Designing a minibinder for a bacterial NusG-like N-terminal domain-containing protein

Target sequence: MLLKWYAIYTSARHEQRVYDRLVNKSIHAFLPKMEVWSRRKDRRKRIQVPLFPGYLFVNVDLDPYVRLEILKTPGVAYILGNNGKLTPIPESQIASIQTLLKNDVLIRPYPYLKIGQRVRIVNGPLIGCEGILLRNKTNKQKLIISIDLLKQSISTEIDEFDVEPI

Starting binder sequence: DEEEIDKLIEALVILVQIASSIFNKIEEEEGEESEEESKNLDRFLDDIIKIIKEAMKYLDDYSYHYLQIQVDILEEIKRELERRR

Modelled complex:
Amino acid sequence: MLLKWYAIYTSARHEQRVYDRLVNKSIHAFLPKMEVWSRRKDRRKRIQVPLFPGYLFVNVDLDPYVRLEILKTPGVAYILGNNGKLTPIPESQIASIQTLLKNDVLIRPYPYLKIGQRVRIVNGPLIGCEGILLRNKTNKQKLIISIDLLKQSISTEIDEFDVEPI
Amino acid sequence: DEEEIDKLIEALVILVQIASSIFNKIEEEEGEESEEESKNLDRFLDDIIKIIKEAMKYLDDYSYHYLQIQVDILEEIKRELERRR
Repeated sequence: MLLKWYAIYTSARHEQRVYDRLVNKSIHAFLPKMEVWSRRKDRRKRIQVPLFPGYLFVNVDLDPYVRLEILKTPGVAYILGNNGKLTPIPESQIASIQTLLKNDVLIRPYPYLKIGQRVRIVNGPLIGCEGILLRNKTNKQKLIISIDLLKQSISTEIDEFDVEPI
Repeated sequence: DEEEIDKLIEALVILVQIASSIFNKIEEEEGEESEEESKNLDRFLDDIIKIIKEAMKYLDDYSYHYLQIQVDILEEIKRELERRR
């Protein structure tokens, strides 16, 4: 049994409902979300919205039975793949996002970035996160973490002395 | 209805993904063609942001913030285009 991560495309705004349904079927799912403050002035509260609109992830051994169960779930449009074949997401891309979320660091959506100096964090609580280092003369350095299959990225602020080239 | 709103939001998210793809192609290019494409992208971004912000006026709080993520991405692209000039 070999578990891999796959991306699930959902109807817009249905990510949480699909997540709940998959978990109810005992399918291991991950829906990365970010907290934002509600606009409502009468009641200040935090709401959570998906980091990757339209997507969530499942960690499964994707046999025909599991594939069918996922595709039968209301709100699921498809499982992402290339050229008619379902494509796993590299473990390091998912793990990096999970590490950021577990440590409550500030995450911001970022335009998809494929090219740049690739680094790995080697110090501190974010050890093991991989991404592209952005240096900026006027701003703090950023680590850009991408899920290449989705062509989407996120950013977080980092200290360039905590990273090494890879 | 909600289904129509879902489809509208999905279409807007796709437009943002297209803008991001165009930006990535510009990142790979240099010279006069890159500068012209940057100006075209900047106008495209202004149009998309206007459309999304207009739609956001009529949406509930969740959908508003769902789309605000997309506006933030577009505004970051605009900032990067400005830095290249």

All structures and binding effects described here are computed predictions, and none has been measured.

1. E2V/E28R/Y64F/I77M is a predicted loss for binding compared with the starting design, our first incumbent. In binder helix 1, Glu2 makes a salt bridge and a backbone hydrogen bond to target Arg13, which Val2 only grazes, and Arg28 gives up Glu28's contact with target Ile115. In helix 3, Phe64 and Met77 preserve the packing on target Arg39 and Pro111, so suspicion falls on the helix 1 changes.

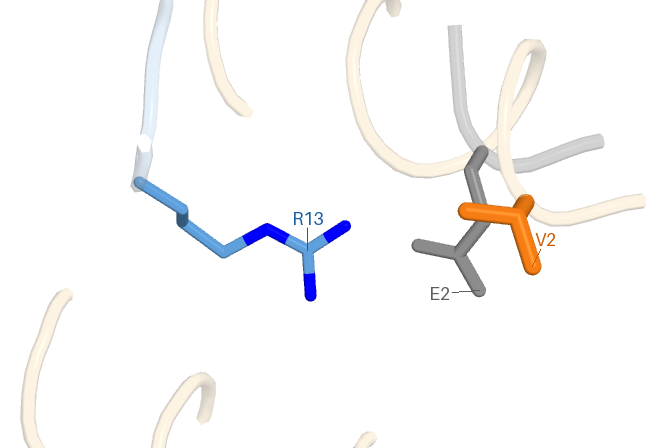
E2V beside target Arg13, with the old side chain in gray, the new one in orange and target residues in blue. Only one of the repeated predictions is pictured each time, with dashes for its possible hydrogen bonds; the description keeps to bonds found in a majority of the models.

2. Computationally, the binder carrying D6F/E10F/Y64F/Q70E binds far less favorably than the incumbent. In helix 1, Asp6 forms a salt bridge with target Arg13 and a hydrogen bond to His14, while Glu10 hydrogen-bonds to target Tyr9. Phenylalanine can do none of this: Phe6 merely rests against Arg13, and Phe10 finds no lasting partner. Glu70 loses a faint touch on target Pro53. Stripping the acids from this polar patch is the likely cost.

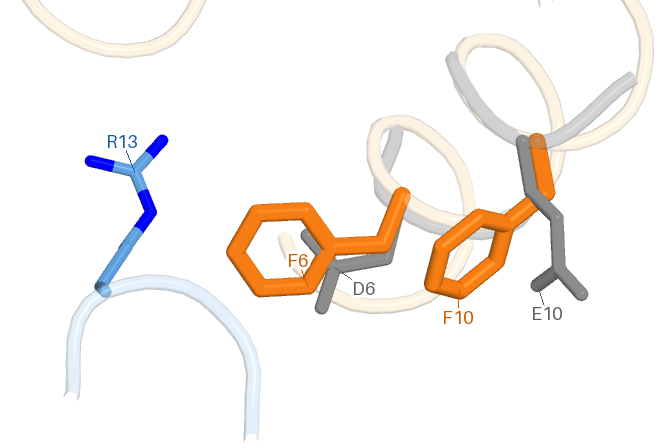
D6F/E10F near target Arg13, with the old binder superimposed on the new pose.

3. Next is the D6V/N24Q variant. Predicted verdict: a severely impaired binder. Val6 loses both of Asp6's polar interactions and only brushes target Ala12. Farther along helix 1, Gln24 stays as marginal as Asn24 near target Tyr112 and Lys114. With so little changing there, we can infer that the carboxylate at binder position 6 matters.

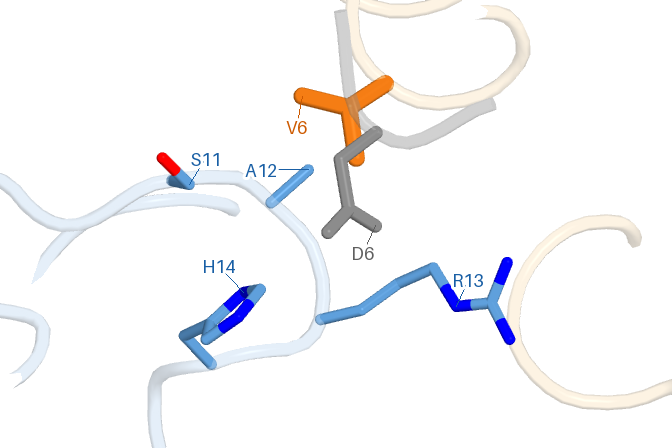
D6V with target Ser11, Ala12, Arg13 and His14.

4. With D6E/E28D/D61E/Y66L installed, the binder is expected to prove inferior. Glu6 keeps the hydrogen bond to target His14 but not the salt bridge to Arg13, and Asp28 scarcely reaches target Ile115. In helix 3, Glu61 retains Asp61's bonds to target Ser38 and Arg39. Leu66 still packs against target Arg13, Pro50 and Pro53, but lacks Tyr66's hydrogen bonds to Glu15 and the Arg13 and Gly54 backbone. Conserving charge or hydrophobicity need not conserve polar geometry.

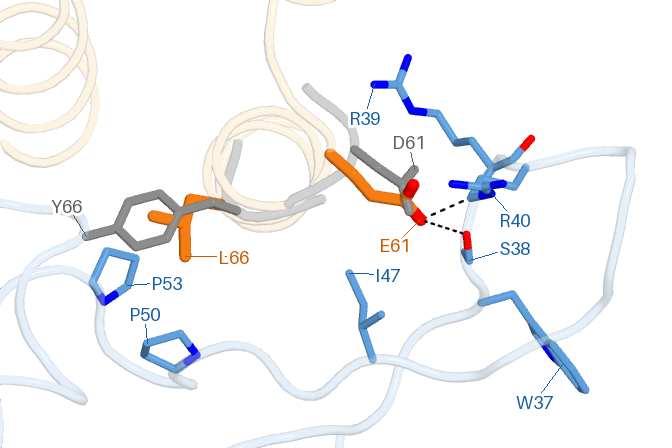
Y66L/D61E with target residues including Ser38, Arg39, Ile47, Pro50 and Pro53.

5. E2D/I9V/Y66F/R83Q is a large predicted loss for binding. Shortening two helix 1 side chains leaves Asp2 without its salt bridge to target Arg13 and Val9 without Ile9's packing on Ala12 and Arg13. Phe66, lacking the hydroxyl, loses Tyr66's hydrogen bonds and packs only against target Pro53. Gln83, near the binder's end, is peripheral. Reach and hydrogen bonding both seem important, though this trial cannot separate them.

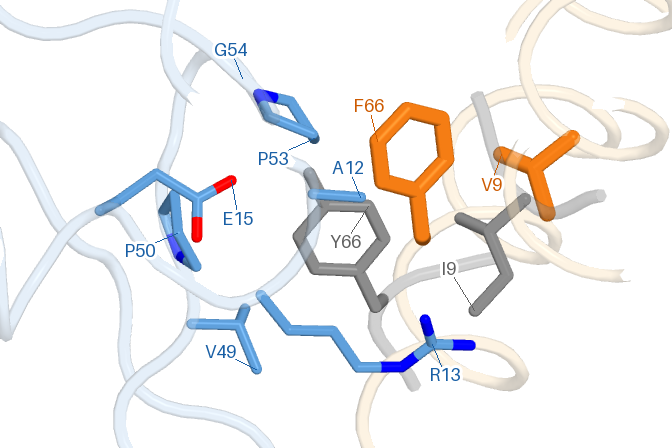
Y66F/I9V with target residues including Ala12, Arg13, Glu15 and Pro53.

6. In the model, the binder carrying E2R/I77V binds much less favorably than the incumbent. Val77 still lies against target Pro111. Arg2, however, cannot pair with target Arg13 as Glu2 does, and binder Ile5 also slips off that arginine. The charge reversal is the more plausible cause, consistent with the lost salt bridge in the Val2 and Asp2 variants.

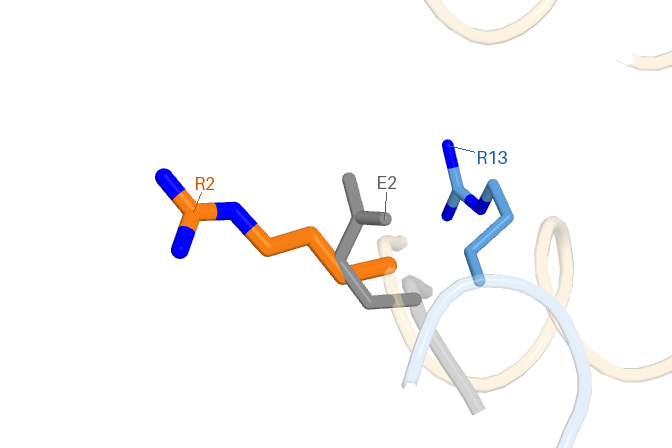
E2R beside target Arg13.

7. Now consider the I5A/Q17L/D61I/H65Q variant. Predicted verdict: a greatly impaired binder. In helix 1, Ala5 is too short to cover target Arg13, although Leu17 gains packing on target Gln152. In helix 3, Ile61 forfeits Asp61's hydrogen bonds to target Ser38 and the Arg39 backbone. Gln65 reproduces His65's contacts with target Val36, Trp37 and Ile47, making positions 5 and 61 the likelier culprits.

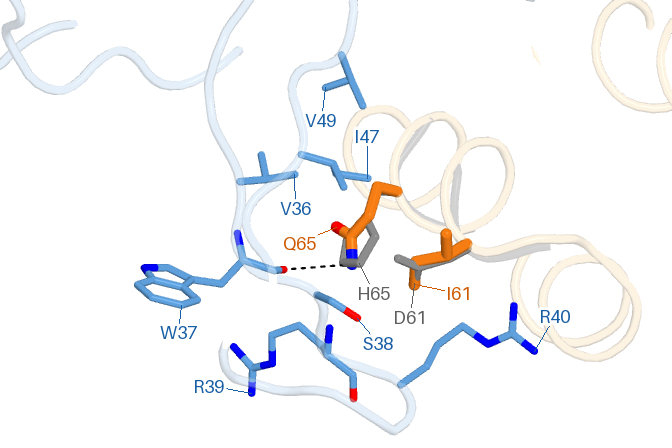
H65Q/D61I with target residues including Val36, Trp37, Ser38, Arg39 and Ile47.

8. With E76R/R83L installed, the binder is predicted to be weaker. Both positions lie in helix 3, and neither residue at 83 holds on to the target. Arg76 packs against target Tyr110 and Pro111 as Glu76 does, but brings a positive charge near target Lys142. Repulsion is a reasonable explanation, since the packing survives.

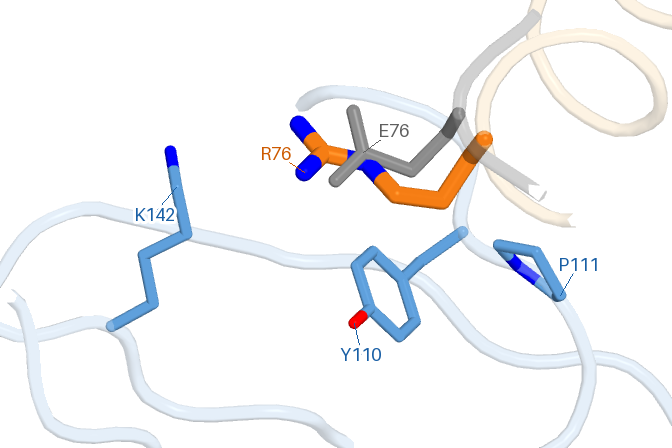
E76R with target Tyr110, Pro111 and Lys142.

9. E28Q/D61Q/Y64F/E76D is a computed loss for binding. Gln28 and Phe64 keep their predecessors' contacts. Asp76 trades packing on target Tyr110 for a salt bridge to target Arg108, which also has the like-charged binder Arg79 nearby. Gln61 loses Asp61's hydrogen bonds and only skims target Ser38 and Arg39, perhaps costing more than the new bridge returns.

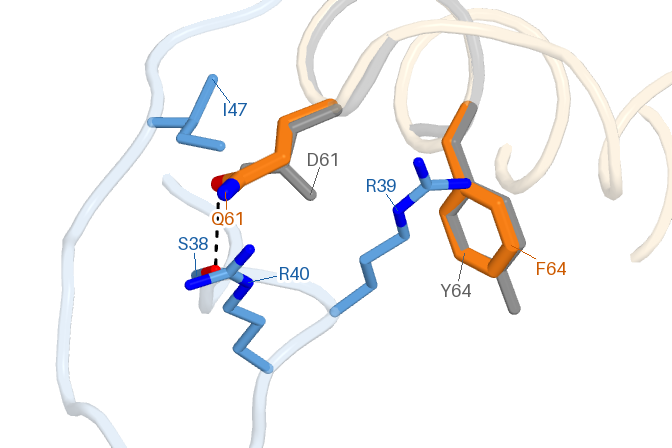
D61Q/Y64F with target Ser38, Arg39, Arg40 and Ile47.

10. Computationally, the binder carrying I9T/F23L binds less favorably than the incumbent. Both helix 1 side chains shrink. Thr9 still meets target Arg13 but no longer Ala12, and Leu23 loses the contact that Phe23 makes with target Pro111. Aromatic rings often pack well against proline, so either loss of nonpolar surface could contribute.

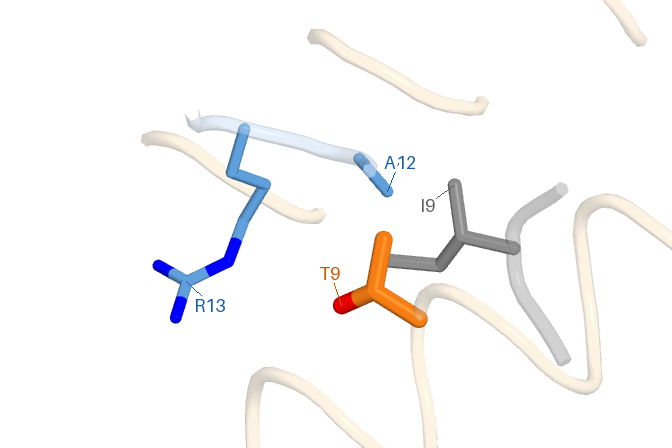
I9T with target Ala12 and Arg13.

11. Next is the I18K/S20Q/H65G/I69Y variant. Predicted verdict: an improved binder, which becomes the incumbent with all four mutations. In helix 3, Tyr69 keeps Ile69's packing on target Met34, Val49 and Pro109, extends to Leu51 and Pro53, and hydrogen-bonds to the Leu51 backbone. Gly65, one turn away, gives up His65's packing and hydrogen bond, possibly making room. In helix 1, Gln20 brushes target Gln152, and position 18 remains off the interface. No single mutation can be given the credit.

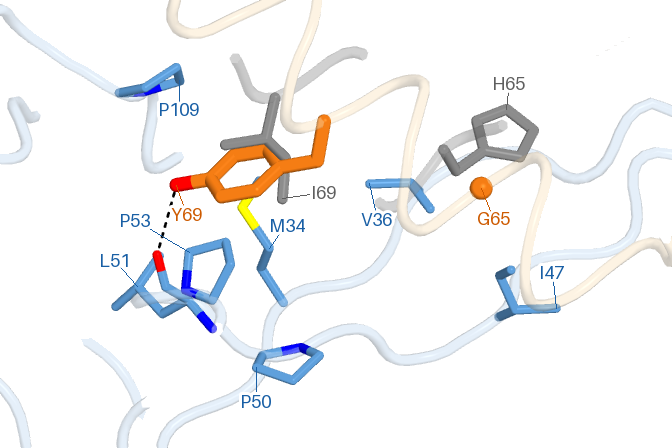
I69Y/H65G with target residues including Met34, Val36, Leu51, Pro53 and Pro109.

12. With Y64K/Y69S installed, the binder is expected to prove about equivalent, and the incumbent stays. Lys64 loses Tyr64's packing on target Arg39, and Ser69 only skims the hydrophobic patch that Tyr69 covers. Meanwhile binder Glu2, Ile5 and Asp6 recover contacts with target Arg13 and His14, which may compensate. Evidently the predicted gain in trial 11 need not rest on Tyr69.

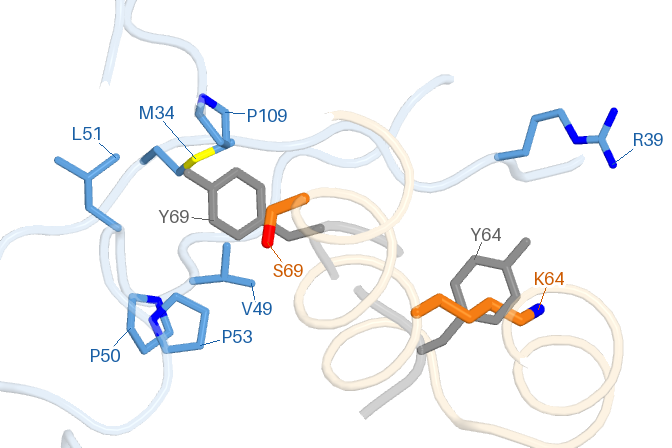
Y69S/Y64K with target residues including Met34, Arg39, Leu51, Pro53 and Pro109.

13. E10D/G65M is a predicted loss for binding. The shorter Asp10 keeps a hydrogen bond to the target's Ala12 backbone but loses the one to Tyr9. Met65 restores packing on target Val36 and Ile47. The missing bond may be responsible, or bulk at binder position 65 may be unwelcome; filling space does not guarantee a gain.

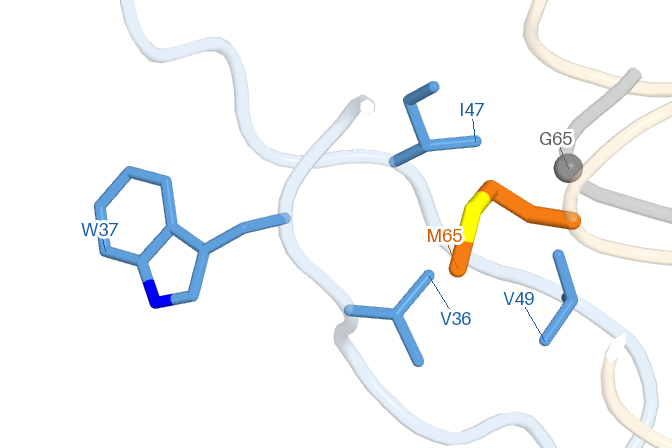
G65M with target Val36, Trp37, Ile47 and Val49.

14. In the model, the binder carrying Y69V/E76Y binds comparably to the incumbent, which is retained. Val69 holds target Met34 and Pro109 but loses Tyr69's wider packing and backbone hydrogen bond. Tyr76 gives up Glu76's contact with Pro109, keeps target Pro111, and both packs on and hydrogen-bonds to target Tyr110. The changes may offset each other, or both positions may simply be tolerant.

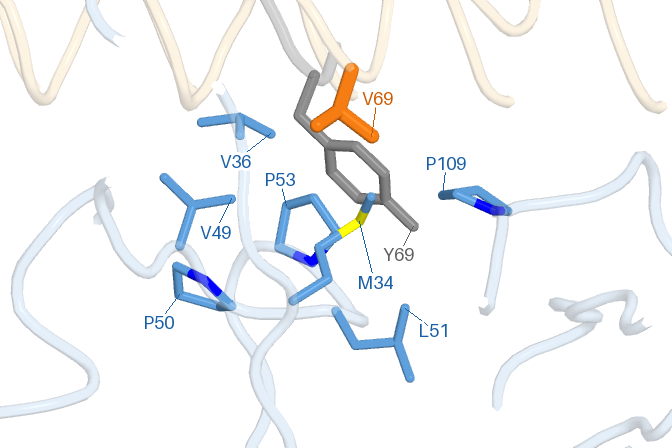
Y69V with target residues including Met34, Val49, Leu51, Pro53 and Pro109.

15. Now consider the K57R/Y64L variant. Predicted verdict: a severely impaired binder. Position 57, in helix 2, shifts its faint contact from target Arg39 to Arg40, and Leu64 likewise packs against Arg40 instead of Arg39. Lys64 also abandons Arg39 in trial 12, with no net penalty, so these contacts do not explain so large a drop.

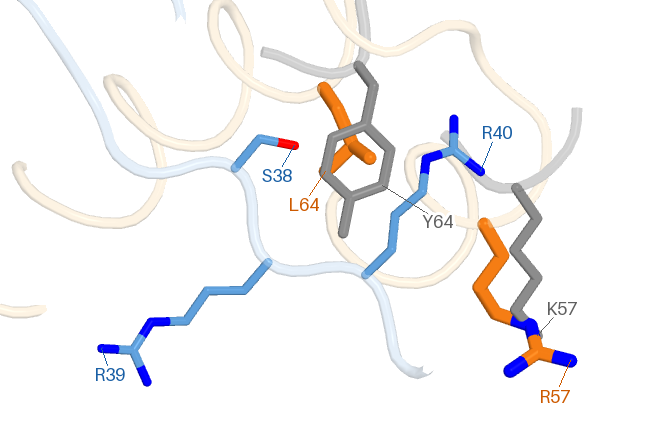
Y64L/K57R with target Ser38, Arg39 and Arg40.

16. With Q20E/D60E/S63G/R79T installed, the binder is predicted to prove far inferior. Much looks attractive: Glu20 gains target Pro111 and a hydrogen bond to the Tyr112 backbone, Glu60 in the loop before helix 3 forms a salt bridge with target Arg13, and Thr79 removes a like charge near target Arg108. However, Gly63 loses Ser63's hydrogen bond to Arg13, and binder Tyr66 loses its bond to that residue's backbone. Those losses, or glycine loosening helix 3, may outweigh the additions.

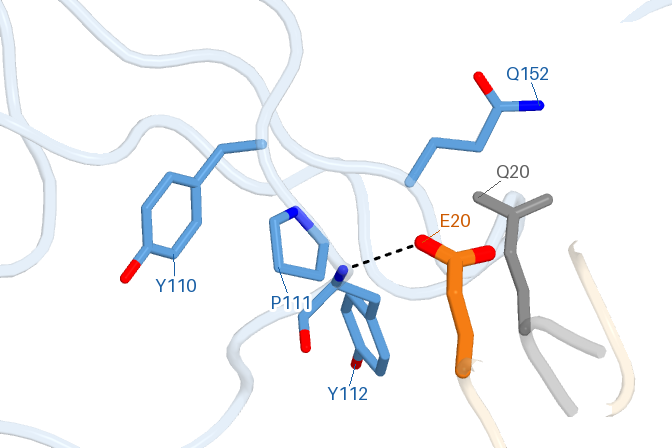
Q20E with target Tyr110, Pro111, Tyr112 and Gln152.

17. Q70L/D72M is a predicted gain for binding, and both mutations are kept. In helix 3, Leu70 packs against target Pro53 as Gln70 does, but with a wholly nonpolar side chain. Met72 settles onto target Pro109, which Asp72 hardly reaches. Proline rings offer hydrocarbon surface and no hydrogen-bonding groups, so the better chemical match probably helps, although neither mutation is tested alone.

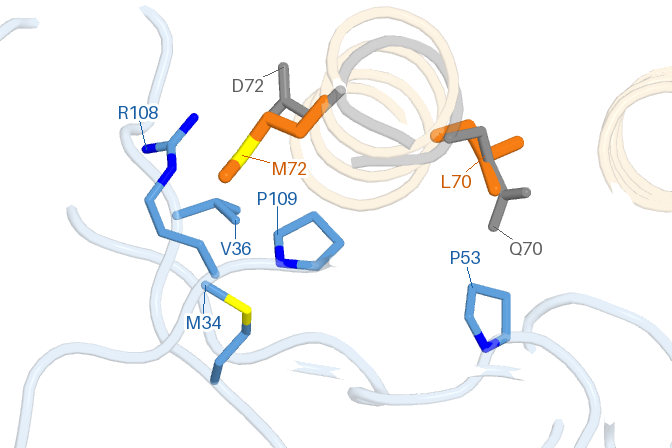
D72M/Q70L with target Met34, Val36, Pro53, Arg108 and Pro109.

The best design overall comes from trial 17 and carries I18K/S20Q/H65G/I69Y/Q70L/D72M. It is predicted to bind far better than the starting design, with a confidently modelled interface.

Final binder sequence: DEEEIDKLIEALVILVQKAQSIFNKIEEEEGEESEEESKNLDRFLDDIIKIIKEAMKYLDDYSYGYLQYLVMILEEIKRELERRR

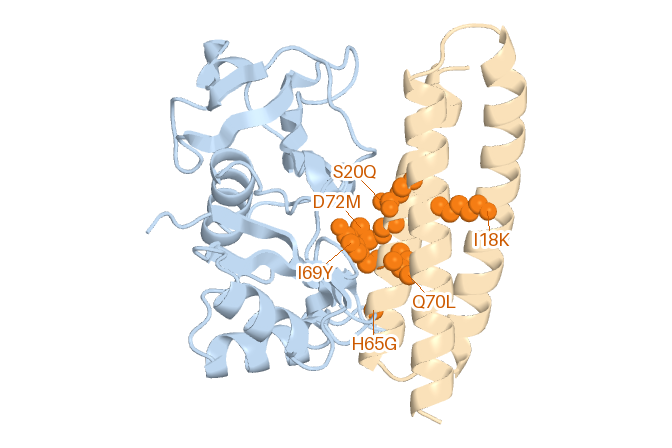
The final complex, with the target in pale blue, the binder in pale orange and side chains that differ from the start as orange spheres.

What does this target want? Because the mutations come in groups, each preference is an inference. Around target Tyr9, Arg13 and His14, the predictions favor acids of the right length, namely binder Glu2, Asp6 and Glu10, supported by packing from Ile5 and Ile9 and a hydrogen bond from Ser63. They also favor binder Tyr66, which combines packing on target Pro50 and Pro53 with a hydrogen bond to Glu15, and binder Asp61, which ends up paired with target Arg39.

Over target Pro53, Pro109 and Pro111, the predictions favor nonpolar side chains: binder Phe23, Leu70, Met72, Ile73 and Ile77. Binder Gly65 with Tyr69 fits the adjoining hydrophobic patch, although variants with serine or valine at 69 fare about as well. Binder position 76 accommodates glutamate or tyrosine. The models argue against hydrophobic or basic replacements for the helix 1 acids, trimming the side chains around target Arg13, removing the hydroxyl of binder Tyr66, and placing a positive charge near target Lys142.